Side-chain swaps in a minibinder against a Rothia tail assembly chaperone

The target is a tail assembly chaperone from Rothia.

Target sequence: MTKKVAAEPVVDLPEFTELDGHDLLIAPWELKTGQRTRLAGRLNVIRQLSEKHGEDSLEAMDGIADLLDFVSEHYATDPGAWEDWARDKQLDALVTLVGAYMQASGKSQPSSNQR

Starting binder sequence: DDPNDSPEIKAAKREVRRLQFKVNVATFMLVGAKMVLLNKLEQLRRAGPSAESDRLRRQAIRKYKAQKRHWRGKHDKAFAELMAAKAKLAALLN

Predicted complex (target, then binder):
């Protein structure tokens, strides 16, 4: 609950399972520790680029694009379907989908995983 | 995107898209900051209890709070601007 309250400025971020393209990625609640660690590492790179160059910089945007490519390359369940879907998408659509993906990965699908 | 839109409507649509993107990036970074924290806390739990792990845990929480404050500020500003831009577009379309 408090995590949702802290994230309430993101009310315009649709639920992952309601977004176009959501079924092209492995279920976010199934991400393993190593997969989450790799995402966290890439998010840290984006943070560092944003601090150094500004959040609107080409470097920060390149970092975001690299994270999106990483997610699509390693977490797409059907690369051909992903490639067809993504071919004409704008960066904003990918940011929205992967943002929702990361938000959903913080939720446990099994109710016992809060420890 | 509609070729029949007036230049004024086209400009308003571009501004809405620009601001929507800024909101979405800030949201992305907020979610990301939380994910970085949770991953670091998991890593420290695996390393086991120690004075060093306690210190690093406190450091990670402080860094997260700073990042959260920063990106919430960016988000809230961009969101307010987006709402105003959407209202302007709606007025132009009606």

All structures and binding outcomes here are computed predictions, not measurements.

Problem: Does Phe28Leu hurt the binder's predicted binding?

Solution: No, it helps greatly. In the binder's first helix, Phe28 meets a hydrophobic target patch that includes Leu43, Leu67, Val95 and Met102. Leu28 keeps Leu43 and Val95 and adds target Ile64, while binder Arg18 gains a salt bridge to target Asp56. The smaller side chain may let the helix settle more comfortably. This candidate becomes the parent sequence, the basis for new swaps and comparisons until another beats it.

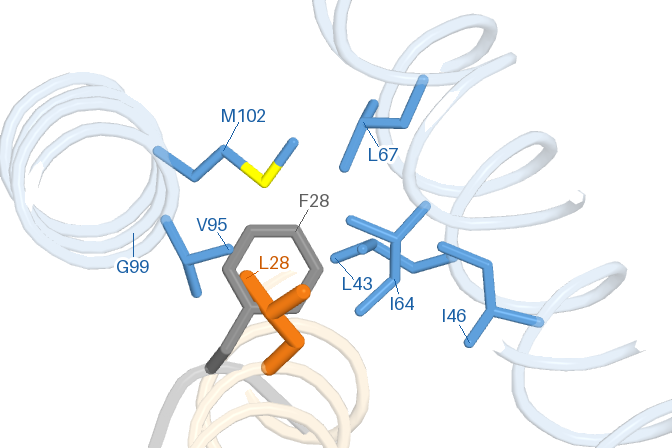
Phe28Leu, with the old side chain gray, the new one orange, and target residues including Leu43, Ile64 and Val95 blue. In every panel, a dashed line is a polar contact in that particular model; some don't hold up in repeat predictions, and the text doesn't count them.

Problem: Is Lys22Leu predicted to bind better or worse than the parent sequence?

Solution: Worse; predicted binding drops. Both side chains lie against Glu55 and Asp56 in a target loop. Leucine plausibly suits these acidic neighbors less well than a charged, water-compatible side chain does. Lys22 stays.

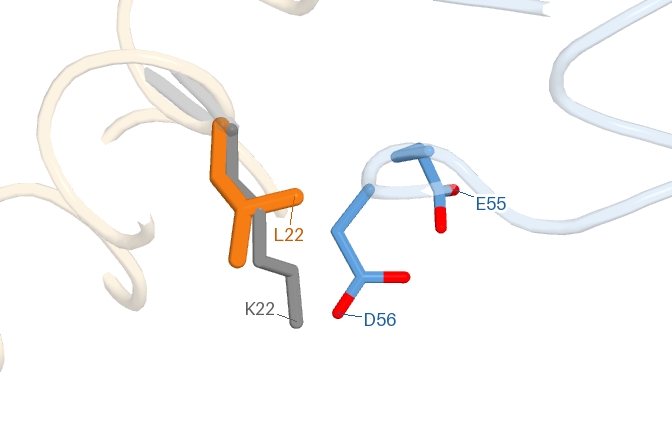
Lys22Leu beside target Glu55 and Asp56.

Problem: What happens to binding with Met35His?

Solution: Predicted binding decreases sharply. Binder Met35 rests against target Arg36, Leu39 and Met102. Histidine touches target Ala40 and hydrogen-bonds to the Met102 backbone, but gives up Arg36 and Leu39. A polar ring seems a poor replacement for a flexible, nonpolar chain here, and Met35 stays.

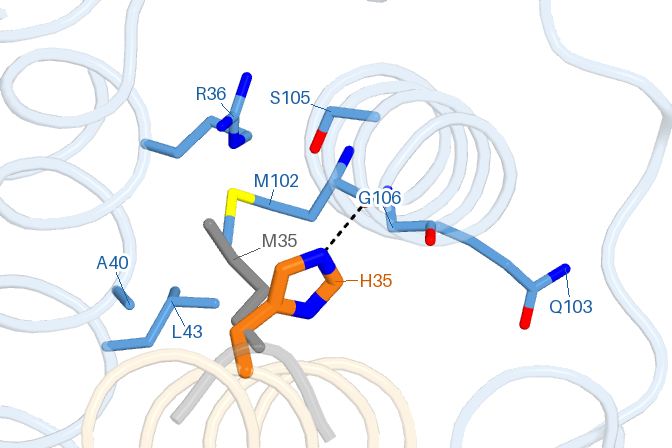
Met35His among target Arg36, Ala40 and Met102.

Problem: Is Leu30Met + Ile61Ser a stronger or a weaker binder than the parent sequence?

Solution: A weaker one, as modelled. Binder Leu30 contacts target Val10 and Val11, whereas methionine keeps only Val11. In the second helix, Ser61 loses isoleucine's faint contact with the target's N-terminus. Binder Tyr64 and Arg72 also let go of Val10. A looser hold on that loop may explain the drop, though neither swap is tested alone. Both are discarded.

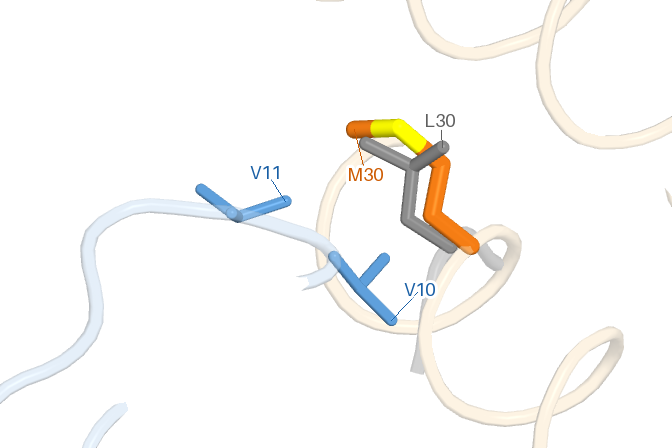
Leu30Met beside target Val10 and Val11.

Problem: What is the expected binding outcome of Phe21Asn + Asn24Leu?

Solution: Likely improved relative to the parent sequence. Binder Phe21 spreads across target residues including Glu55, Asp56, Met61 and Leu91, while Asn21 touches only Met61. Binder Leu24 keeps asparagine's contact with target Val95 and adds Leu91 and Asp92, and binder Leu28 now reaches target Leu67. Moving hydrophobic bulk one helical turn along may fit this surface better, but the credit belongs to the pair. Both swaps enter the parent sequence.

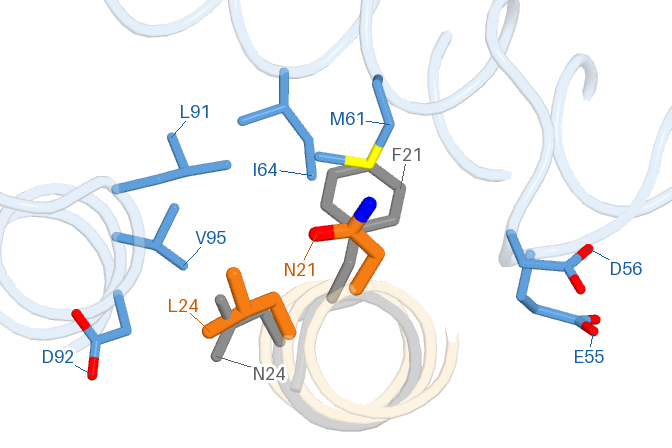
Phe21Asn + Asn24Leu with target Met61, Leu91, Asp92 and Val95.

Problem: Does Gln20Tyr + Met35Trp outperform the parent sequence at binding?

Solution: No, it is predicted to underperform. Binder Tyr20 hydrogen-bonds to target Asp92, which glutamine only grazes. Binder Trp35 retains methionine's partners and adds target Leu31 and Ser105. However, binder Thr27 loses target Leu13, and binder Tyr64 loses target Val10. The larger rings may disturb the fit elsewhere, and neither is kept.

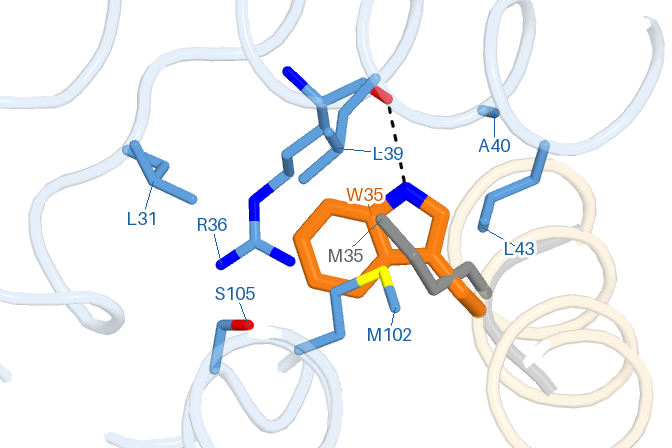
Met35Trp among target Leu31, Arg36, Leu39, Met102 and Ser105.

Problem: Does Thr27Ile hurt binding?

Solution: No, predicted binding is essentially unchanged. Either side chain leans on target Leu13, so the more hydrophobic one finds no new partner. Thr27 stays.

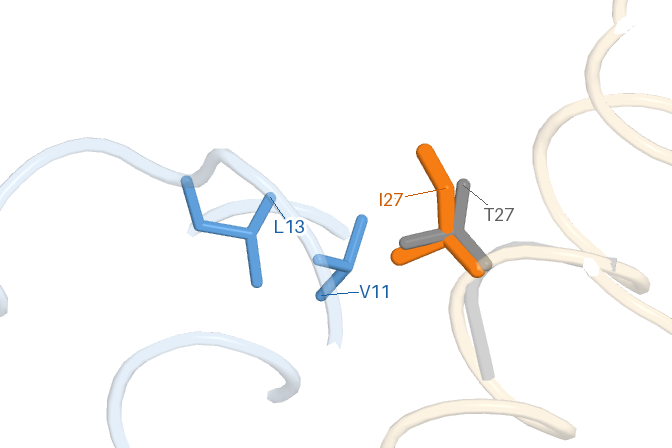
Thr27Ile beside target Val11 and Leu13.

Problem: Would Leu28Phe + Asn39Asp bind better or worse than the parent sequence?

Solution: Much worse; computed binding drops steeply. Binder Phe28 keeps leucine's partners and adds target Val98, while binder Asp39 turns a marginal contact with target Arg36 into a salt bridge. These gains do not explain the loss. The earlier single swap at position 28 suggests that the ring fits poorly, although aspartate may contribute. Both swaps are dropped.

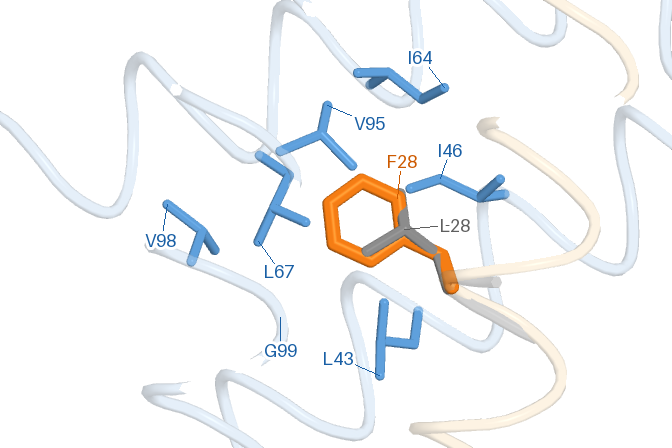
Leu28Phe among target Leu43, Ile64, Leu67, Val95 and Val98.

Problem: What happens to binding if Arg18Asp + Lys65Leu is introduced?

Solution: Predicted binding stays put. Binder position 18 trades its salt bridge with target Asp56 for hydrogen bonds to target Ser108, and binder Leu65 loses lysine's light touch on target Val5. The binder also sits differently on the target, so this says little about the salt bridge's worth in the original arrangement. The parent sequence stands.

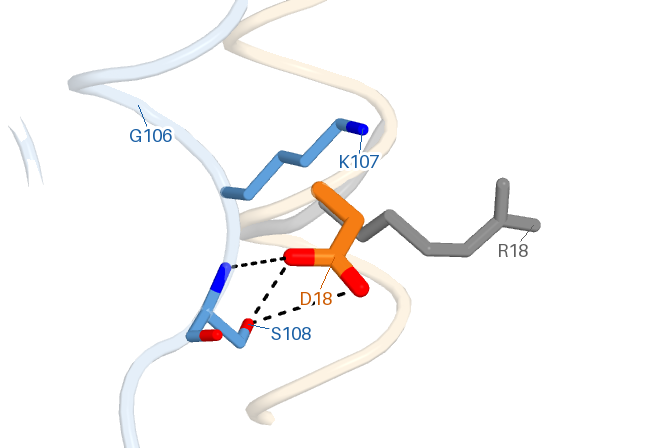
Arg18Asp near target Gly106, Lys107 and Ser108, with the old binder overlaid on the new pose.

Problem: Which better describes His70Lys, a stronger binder than the parent sequence or a weaker one?

Solution: Neither; it is predicted to bind about equally well. His70, in the binder's second helix, has no consistent partner. Lysine forms a salt bridge with target Glu51, and binder Lys68 gains one with target Glu8. Such pairs often yield little because water competes for the charges, which may apply here. His70 stays.

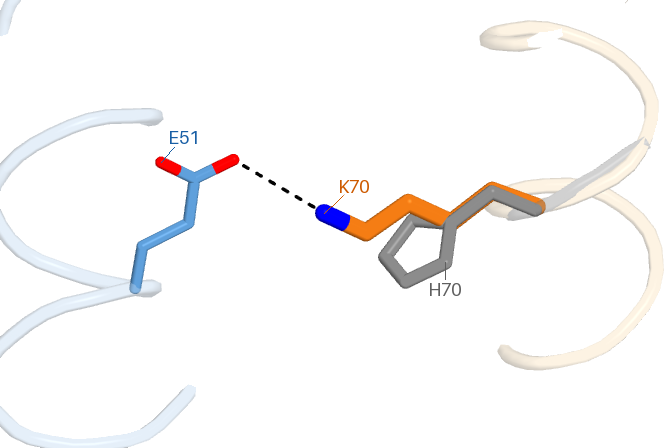
His70Lys beside target Glu51.

Problem: How is Leu38Phe + Arg57Gly expected to compare with the parent sequence?

Solution: Its predicted binding is comparable. Binder position 38 exchanges target Ala6 for Arg36 and Gly106, while binder Gly57 loses arginine's contact with target Thr2. Gains and losses may cancel, and neither swap is carried forward.

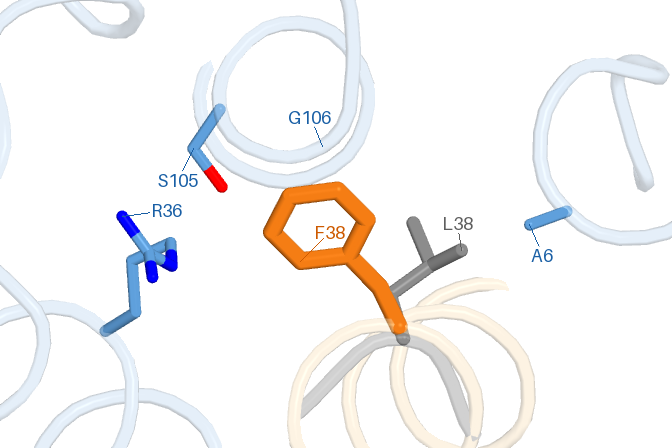
Leu38Phe with target Ala6, Arg36 and Gly106.

Problem: Does Lys34Val + Trp71Gln outperform the parent sequence?

Solution: No, its modelled binding falls far short. Binder Lys34 hydrogen-bonds to the backbone of target Ala6 and Glu8 and lies along Val10. Valine's side chain cannot make those bonds and touches only target Pro9. Binder Gln71 loses tryptophan's contact with target Glu55, and binder Leu30 slips off Val10. Either swap could be responsible, and both are discarded.

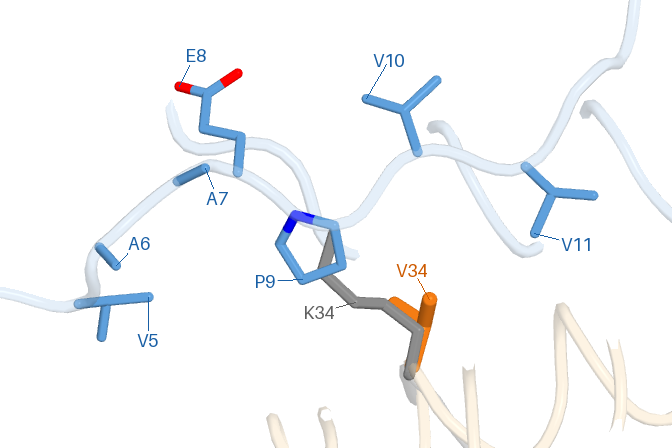
Lys34Val along the target stretch from Val5 to Val11.

Problem: Does Leu28Ala + Val31Ile hurt binding?

Solution: Yes, it hurts predicted binding badly. In the parent sequence, Leu28 nestles among target Leu43, Ile64, Leu67 and Val95, and binder Val31 touches target Met102. The candidate cannot be placed reliably on the target, so its contacts are unknown. Alanine may be too small for the hydrophobic patch, but the paired swaps leave that unproven. The parent sequence stands.

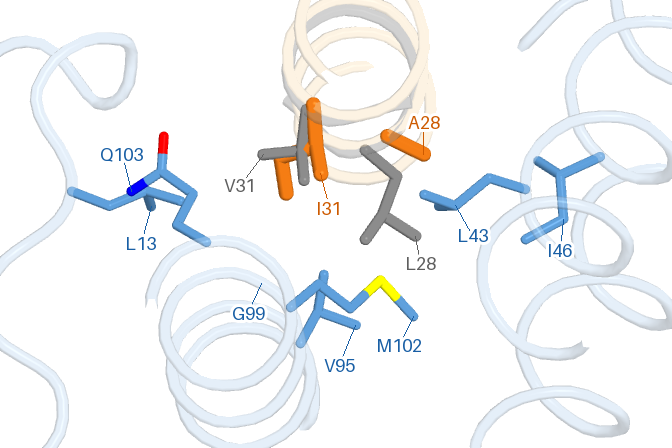
Leu28Ala + Val31Ile with target Leu43, Val95, Gly99 and Met102.

Problem: Does Lys22Glu + Asn39Ser bind better or worse than the parent sequence?

Solution: Neither, the prediction is about the same. Binder Glu22 loses lysine's contacts with target Glu55 and Asp56, as like charges might. Binder position 39 goes from skimming target Arg36, Thr37 and Ala40 to skimming Leu91. The binder has shifted to another placement, which may be why losing lysine is tolerated here. Neither swap is kept.

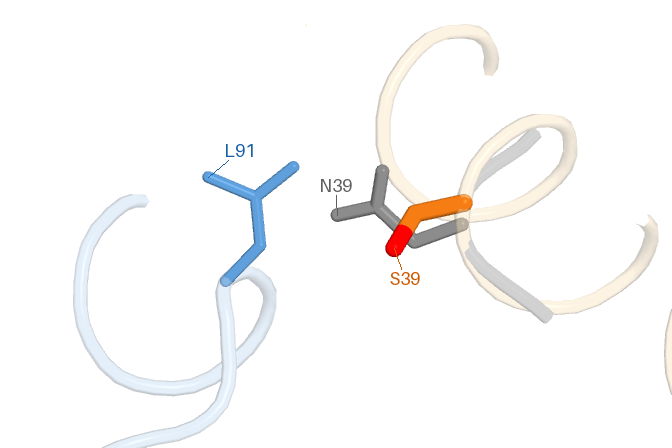
Asn39Ser near target Leu91, with the old binder overlaid on the new pose.

Problem: What does Arg18Lys + Met29Trp do to binding?

Solution: Predicted binding decreases greatly. Binder Lys18 keeps the positive charge but loses the salt bridge to target Asp56. Binder position 29 leaves target Ile46 and Arg47 for Val95 and Thr96 as the binder docks differently. Tryptophan may be too bulky for the original site, though its effect is not isolated. Both swaps are dropped.

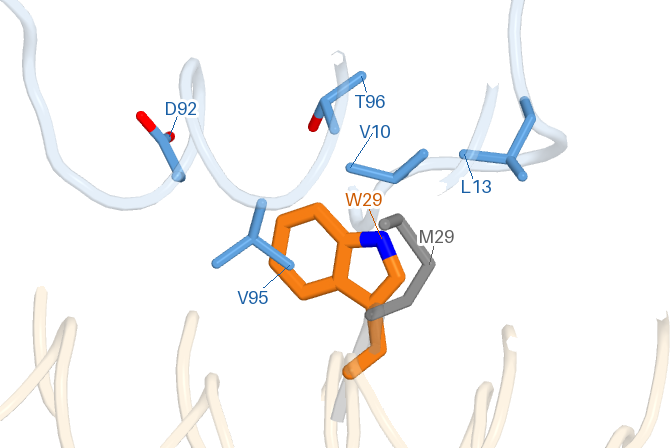
Met29Trp near target Val95 and Thr96, with the old binder overlaid on the new pose.

Problem: Is Met29Ile + Val31Ile a stronger or a weaker binder than the parent sequence?

Solution: A stronger binder, by prediction. Binder Ile29 keeps target Arg47 and releases Ile46. Binder Ile31 exchanges target Met102 for Val11, Leu43, Gly99 and Gln103, and binder Trp71 gains target Arg47 and Glu51. The slightly longer side chain at 31 may help span the target's loop and helices, although the improvement belongs to the pair. Val31Ile is evidently tolerable, which points to alanine as the likelier trouble in Leu28Ala + Val31Ile. Both isoleucines are kept.

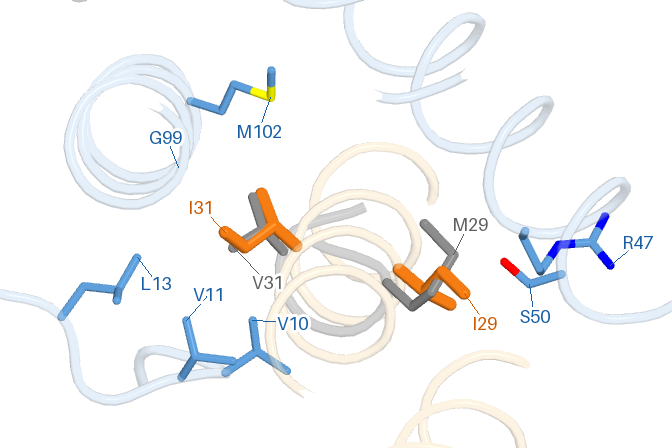
Met29Ile + Val31Ile with target Val11, Arg47, Gly99 and Met102.

The best design overall carries Phe21Asn + Asn24Leu + Phe28Leu + Met29Ile + Val31Ile and is predicted to bind far better than the starting binder.

Final binder sequence: DDPNDSPEIKAAKREVRRLQNKVLVATLILIGAKMVLLNKLEQLRRAGPSAESDRLRRQAIRKYKAQKRHWRGKHDKAFAELMAAKAKLAALLN

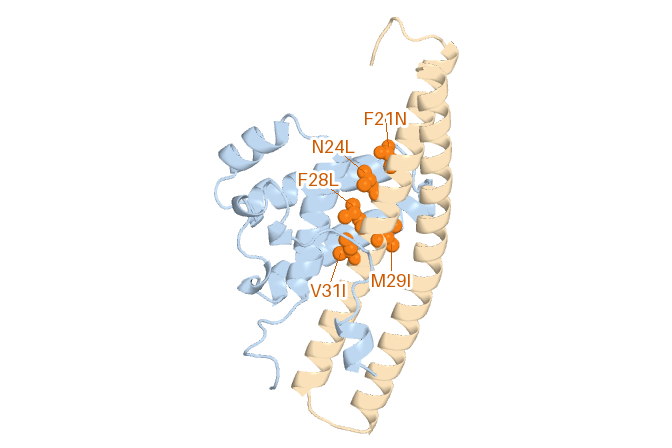
The whole final complex, with the target pale blue, the binder pale orange, and side chains that differ from the start as orange spheres.

The predictions favor medium-sized, nonaromatic hydrophobic side chains along the binder's first helix. The clearest cases are Leu28, against target Leu43, Ile64, Leu67 and Val95, and flexible Met35, against target Leu39 and Met102. Binder Leu24 is favored together with a small, polar Asn21, and Ile29 together with Ile31.

Around this core, the favored design keeps binder Arg18 and Lys22 by the target's acidic Glu55 and Asp56 loop, and binder Trp71 against target Arg47, Glu51 and Glu55. Hydrophobic Leu30 and hydrogen-bonding Lys34 on the binder hold the target's N-terminal stretch. Of these outer positions, only 22 is tested alone.

The predictions disfavor phenylalanine at binder position 28, histidine at 35 and leucine at 22. Paired swaps also cast doubt on alanine at 28, tryptophan at 29 or 35, and giving up Lys34 and Trp71 together. Added bulk or extra salt bridges bring no dependable gain in predicted binding, and side chains sized to their sites appear to matter more.